The target was a chemotaxis signal transduction protein from Cyanobacteriota.

Target sequence: MDTPTAETGKFIIFDVADYWFLLPVTAILRIVNCPPATQGGTVGIGLVQLGSHTIRLVNLYQEVGHVSAPDYAPFLVVVRNPQKELWGIALEQPPDLIELPLTIFKPVALETPFDHKTNWISHMAIVSEKESDRTLLLLDVHAVFQHSIGQPLSA

Starting minibinder sequence: SLRRRYRWFVKYFLGFARRLRRALKAGNVEEYRRKSERMLQFFKDFDLDEEDEDDEDEEDFGEYLTDEELEEFKRLLREMEELLNQ

The predicted pose of the binder on its target:
């Protein structure tokens, strides 16, 4: 029958500790400049005050392997919390836009060195850019939230 | 039914569109081509005129996108496309 053009998804793409992450734009409430550290931008303690809102940060540096998070990051992606609490990802560089065919994503089946009980990355894709391949990691919004904010790891 | 969220998203990227168009007009085509093409592709099938039909239970973190800003954004995208095709 009709073979559709490949379905695509719209994401932001960003780098953390040399890993490339994707977050669906439908998960994002806002992308903002993080306040100065003296005015609530306390990224180093994992919380950012944005107006009257306290935003809990997901520490992707810790999650992907052993690089210290920076004490400050000028960009903040704010994400919807299923229980009306806000969380965010602090970034050193502004996130960019990308639209990708959904057919390139494969479910992650491998255990990682982190051995967590939750799957905070749901899919991965490999894309060719110029002369190299890049691995893209699709965040599972619910798993990332539960893993980083609500529950310790159980072994 | 995510129009309010789309409004915030477009407003964030309006600044990018302004900068990219200025850069392209100044002749910096190779430096900014990829970013401009990515933005055009991203918004190609975005229904920017879709009116808001919200269930009011979400937080609002600031200014709404004005009709004037929305029209500016559409114009910027079209101008960027024209500049890239020269």

Every structure and binding outcome described here was computed, and none was measured.

Phe9Leu/Phe13Asn rendered the binder far less potent in prediction than the starting sequence, which remained the working design. In the binder's first helix, Phe9 had rested against target Ile12, Val25, Ile31 and Leu97, and Phe13 against target Leu97. The candidate could not be placed confidently on the target. Losing both rings may have left this hydrophobic patch poorly covered, though their effects could not be separated.

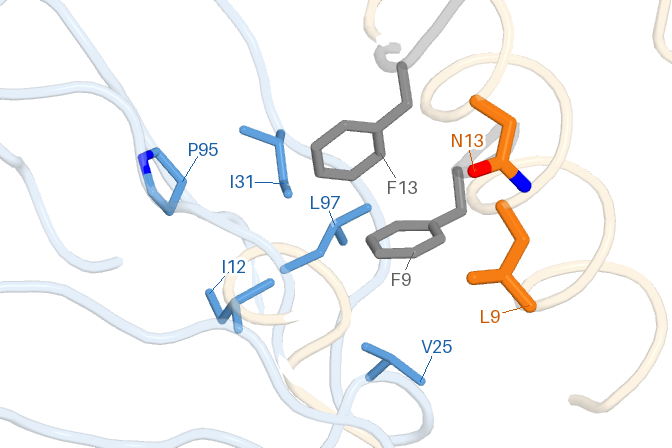
Phe9Leu/Phe13Asn laid onto the earlier pose, with old side chains in gray, new ones in orange, and target Ile12, Val25, Ile31, Pro95 and Leu97 in blue. The close-ups each come from a single predicted structure, whose polar contacts are dashed; a bond that most other predictions lack is treated as absent in the text.

For Trp8Tyr/Asp45Gln, predicted affinity declined steeply from the working design. Binder Trp8 had lain against target Arg30, while binder Asp45, in a loop, had formed a salt bridge with target Lys10. No reliable complex emerged. Tyrosine offers arginine a smaller aromatic face and glutamine carries no charge, so either substitution could have contributed.

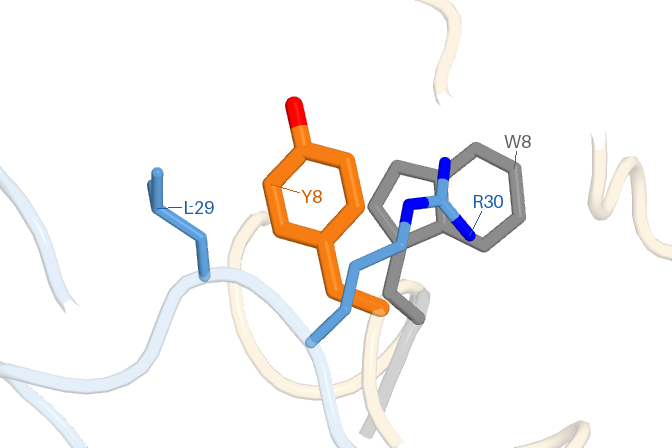
Trp8Tyr beside target Leu29 and Arg30.

Against the working design, the Trp8Tyr/Phe13Ala/Lys35Glu candidate lost heavily on predicted affinity. It shrank the side chains that had met target Arg30 and Leu97, and reversed the charge of binder Lys35, which had paired with target Asp96 from the second helix. Reduced packing and repulsion between acids were both plausible causes, but the model settled on no arrangement that could show either.

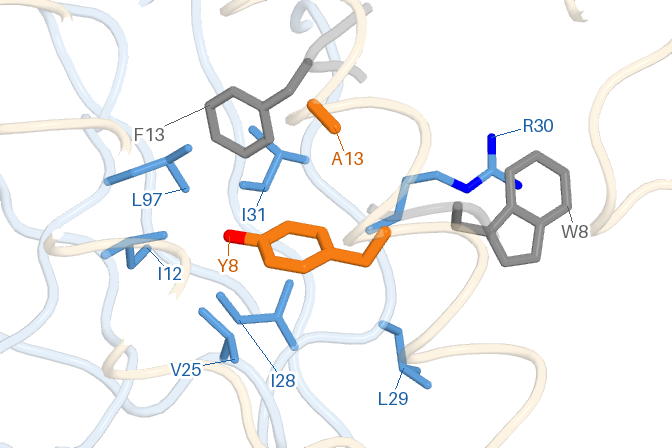
Phe13Ala and Trp8Tyr overlaid on the earlier pose, near target Ile12, Arg30, Ile31 and Leu97.

Once Tyr12Glu/Gln41Lys was introduced, the modelled interaction weakened sharply. Binder Tyr12 had covered target Ile31, and binder Gln41 had hydrogen-bonded to target Glu99. A lysine could in principle pair with that glutamate, whereas an acid is a poor neighbor for isoleucine. Position 12 was therefore the likelier culprit, although the candidate's placement was too uncertain to check.

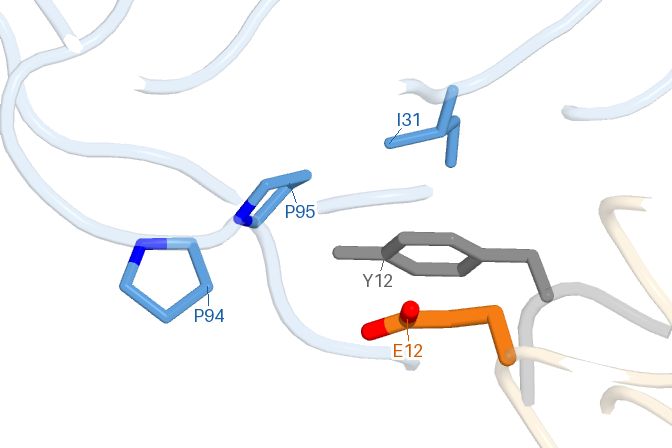
Tyr12Glu superimposed on the earlier pose, with target Ile31, Pro94 and Pro95.

Versus the working design, Phe42Gln was predicted to bind far worse. From the binder's second helix, Phe42 had packed against target Lys10, Val25 and Leu97 and made a backbone hydrogen bond to that lysine. With glutamine there, no dependable binding mode remained. Glutamine keeps the same backbone groups, so this single substitution pointed to the large nonpolar ring as the important feature.

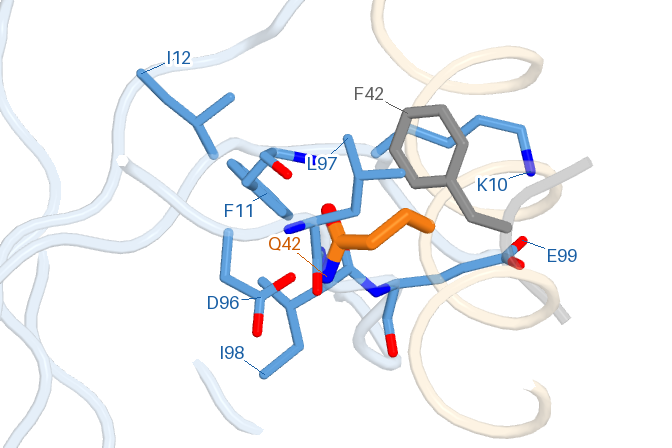
Phe42Gln on the earlier pose, among target Lys10 to Ile12 and Asp96 to Glu99.

Computed binding strength for the Phe13Ser/Leu48Phe candidate seemed much lower than for the working design. Binder Phe13 had contacted target Leu97, while binder Leu48, in a loop, had no lasting contact with the target. The new complex was poorly defined. A small polar residue may have suited the leucine badly, or the added ring may have disturbed the binder's loop.

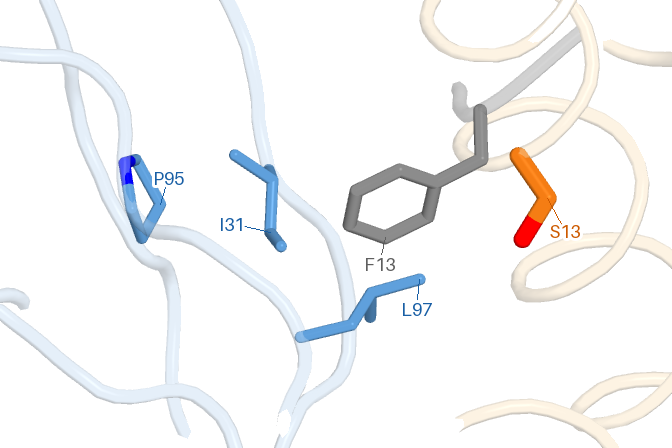
Phe13Ser mapped onto the earlier pose, near target Ile31, Pro95 and Leu97.

Gly62Tyr left the binder much less potent in the model. Binder Gly62 had only grazed target Arg30, so lost contact hardly explained why the candidate found no clear position. Glycine allows backbone conformations that other residues resist, and the loop may have needed that freedom or lacked room for a ring.

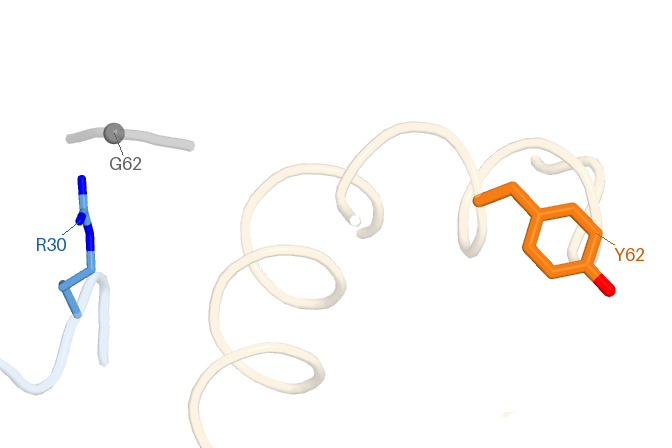
Gly62Tyr laid onto the earlier pose beside target Arg30.

With Trp8Met/Phe13Ile/Phe61Lys, expected affinity fell far below that of the working design. Binder Phe61 had reached from its loop into a largely hydrophobic site formed by target Leu29, Arg30, Leu50, His53, Val78 and Leu86. Lysine would bring a positive charge among those nonpolar side chains and close to the arginine. That was a likely penalty, but the rings facing target Arg30 and Leu97 from the first helix went too, and there was no trustworthy structure to inspect.

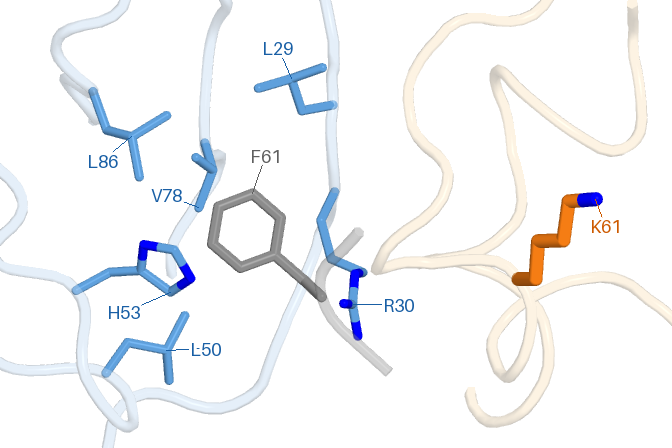
Phe61Lys on the earlier pose, with target Leu29, Arg30, Leu50, His53, Val78 and Leu86.

Against the working design, the Tyr12Lys candidate lost by a wide margin on computed affinity. The binder ring that had covered target Ile31 was gone, and the chains no longer docked convincingly. Both charges had now fared badly at position 12, this time with no accompanying substitution, which suggested a need for aromatic or hydrophobic surface there.

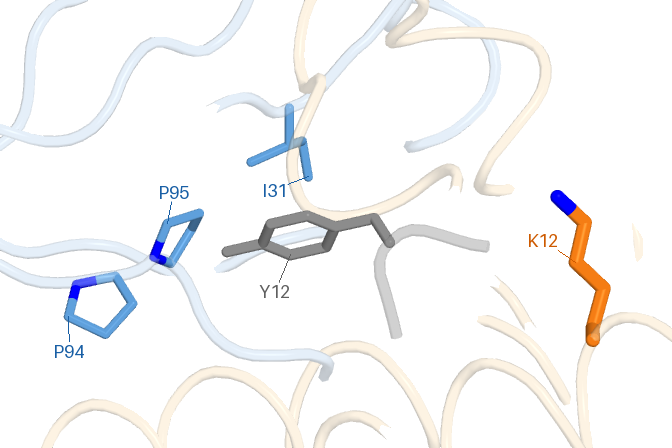
Tyr12Lys overlaid on the earlier pose, near target Ile31, Pro94 and Pro95.

Once Phe46Ile was introduced, the predicted interaction strengthened greatly, and this candidate became the working design. Binder Ile46 leaned on target Lys10 from its loop just as the phenylalanine had, while binder Arg5 stopped packing against target Ile28. These contacts did not explain so large a gain. The smaller, branched side chain may simply have fitted better beside the lysine's aliphatic stem.

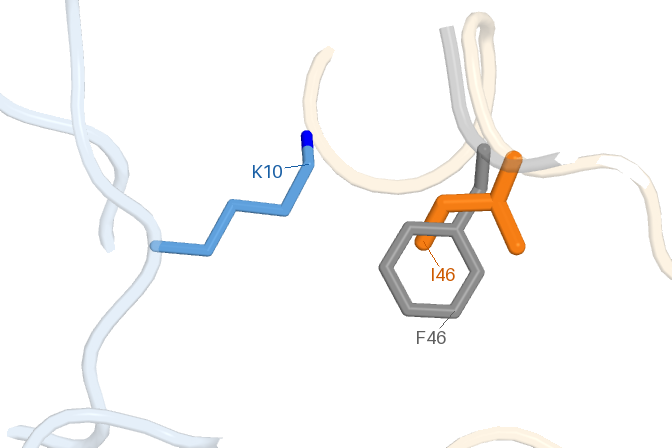
Phe46Ile next to target Lys10.

Versus the new working design, Phe9Leu/Glu63Asp was predicted to bind better, and both substitutions were carried forward. Binder Phe9 had been touching target Val25 and Ile31, and leucine kept only the valine, while binder Phe13 gained contacts with target Ile12 and Asp96. In the binder's loop, Glu63 had lacked a steady partner, but the shorter Asp63 formed a salt bridge with target Arg30. That pairing may have supplied the gain, although neither substitution was tested alone.

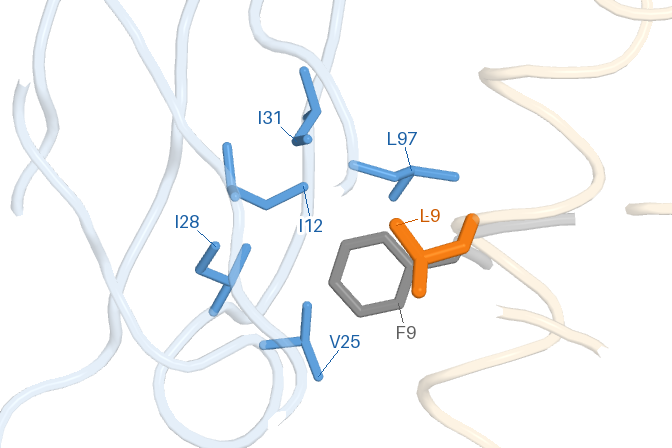
Phe9Leu among target Ile12, Val25, Ile28, Ile31 and Leu97.

Modelled binding strength for Trp8Phe/Arg38Phe/Phe43Ile seemed far lower than for the working design. By now binder Trp8 spanned target Ile28, Leu29, Arg30 and Ile31. Binder Arg38 had paired with target Asp96 and, like binder Phe43, had lain against target Leu97. The candidate yielded no credible complex, perhaps because it reduced packing in two places while also removing a salt bridge.

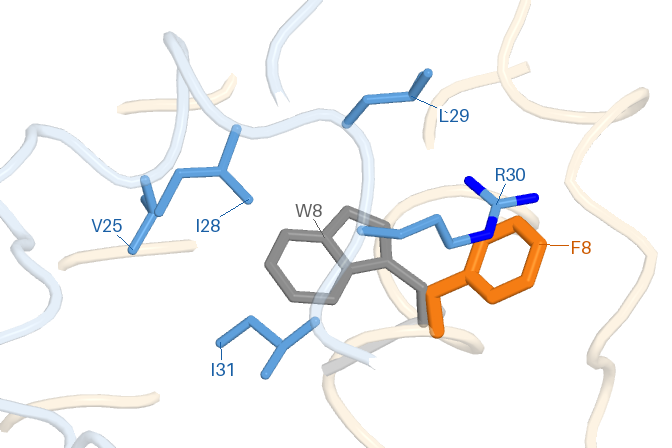
Trp8Phe superimposed on the earlier pose, with target Val25 and Ile28 to Ile31.

Arg5Asn/Trp8Tyr/Arg38Leu rendered the binder far less potent in prediction than the working design. Binder Asn5 preserved the arginine's hydrogen bond to the backbone of target Ile28. Binder Tyr8 touched and hydrogen-bonded to target Arg30, but gave up the tryptophan's contacts with target Ile28, Leu29 and Ile31. Binder Leu38 lost the salt bridge to target Asp96 and scarcely reached target Leu97. The new hydrogen bond apparently could not offset these losses.

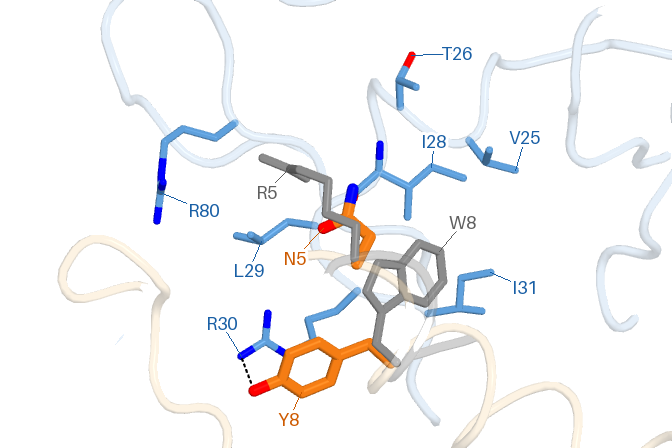
Trp8Tyr and Arg5Asn near target Val25, Thr26, Ile28 to Ile31 and Arg80.

For Trp8Phe/Phe13Asn/Arg34Lys, computed affinity showed a large decline from the working design. Binder Phe8 kept target Ile28, Arg30 and Ile31 but lost Leu29, and binder Asn13 kept target Leu97 but lost Ile12 and Asp96. Binder Arg34 had only brushed target Glu129, and the lysine found no regular partner. The salt bridge from binder Asp63 to target Arg30 also disappeared, so several losses may have added up.

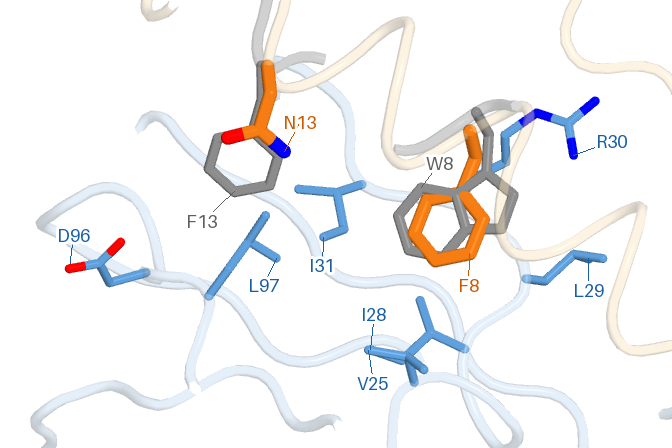
Trp8Phe and Phe13Asn with target Val25, Ile28 to Ile31, Asp96 and Leu97.

Against the working design, the Gln41Tyr/Glu59His candidate roughly tied on predicted affinity and was not kept. Binder Gln41 had been barely within reach of target Lys10 and Glu99, whereas tyrosine settled against the glutamate. Binder His59 retained contact with target His53 and added target Leu29 and Leu86, but the backbone hydrogen bond to target Arg30 was lost. The changes may have cancelled, or both positions may have been tolerant.

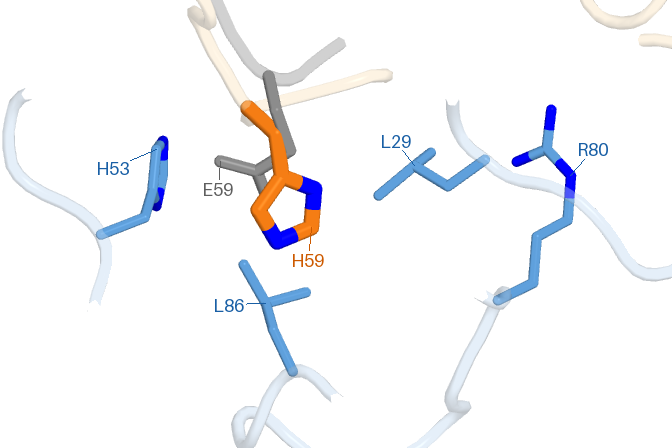
Glu59His beside target Leu29, His53, Arg80 and Leu86.

Once Arg5Lys/Phe13Ala/Phe16Lys was introduced, the modelled interaction strengthened, and all three substitutions entered the working design. Binder Phe16 had only skimmed target Asp96, whereas Lys16 formed a salt bridge with it and a hydrogen bond to the backbone of target Pro95. Binder Lys5 lost the arginine's bond to target Ile28, and binder Ala13 hardly reached target Leu97.

The surrounding contacts shifted as well. Binder Leu9 left target Val25 and, along with binder Tyr12, took up target Leu97, while binder Arg38 released target Asp96 and Leu97. Lys16 plausibly took over the charge pairing while neighbors covered for the missing ring at position 13, but no candidate isolated its contribution.

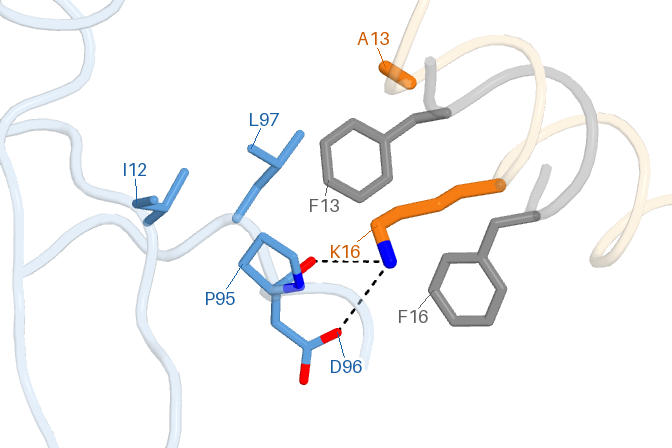
Phe13Ala and Phe16Lys near target Ile12, Pro95, Asp96 and Leu97.

Versus that working design, Tyr64Glu was predicted to bind about equally well and was not adopted. Both side chains made only glancing contact with target Arg30 from the binder's loop. The added acid formed no salt bridge, suggesting that negative charge merely near the arginine offered little.

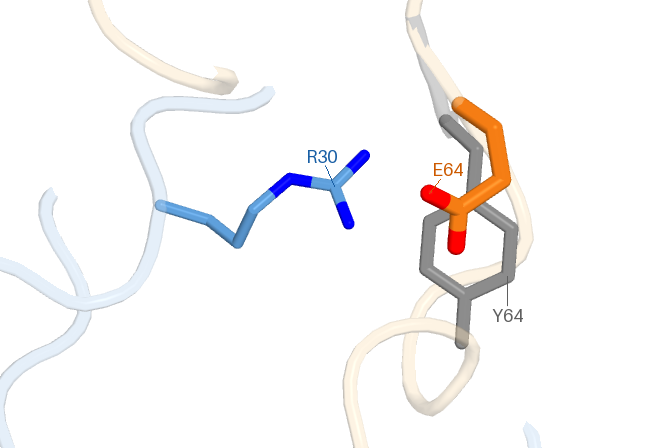
Tyr64Glu beside target Arg30.

The best design overall carried Arg5Lys/Phe9Leu/Phe13Ala/Phe16Lys/Phe46Ile/Glu63Asp. It was predicted to bind far better than the start, and its interface was modelled with confidence.

Final sequence: SLRRKYRWLVKYALGKARRLRRALKAGNVEEYRRKSERMLQFFKDIDLDEEDEDDEDEEDFGDYLTDEELEEFKRLLREMEELLNQ

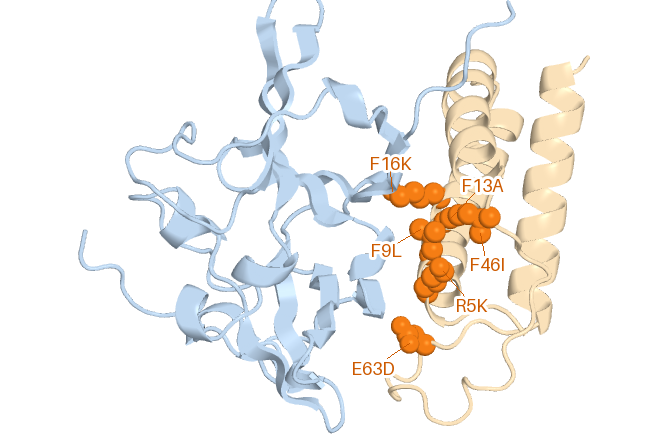
The whole final complex, with the target in pale blue, the binder in pale orange and side chains that differ from the start as orange spheres.

The predictions favored a binder that covered the target's hydrophobic strand residues with aromatic side chains. Binder Trp8 lay across target Val25 and Ile28 to Ile31, and binder Tyr12 met target Ile31, Pro95 and Leu97. Binder Phe42 covered target Lys10, Leu97 and Ile98, while binder Phe61 sat among target Leu29, Arg30, Leu50 and His53. Single substitutions supported keeping Tyr12 and Phe42. The case for Trp8 and Phe61 rested on their contacts and on combined substitutions, all of which fared badly. Elsewhere in the binder, smaller nonpolar residues served: isoleucine was clearly preferred to phenylalanine at 46, while Leu9 and Ala13 each appeared in both a losing and a winning candidate, so their value probably depended on context.

Around this core, the predictions favored complementary charges within pairing distance: binder Lys16 for target Asp96, binder Asp45 for target Lys10, and binder Glu58 and Asp63 for target Arg30. They argued against a charge at binder position 12 and probably 61, a polar replacement for Phe42, a smaller side chain in place of Trp8, and a bulky one in place of Gly62.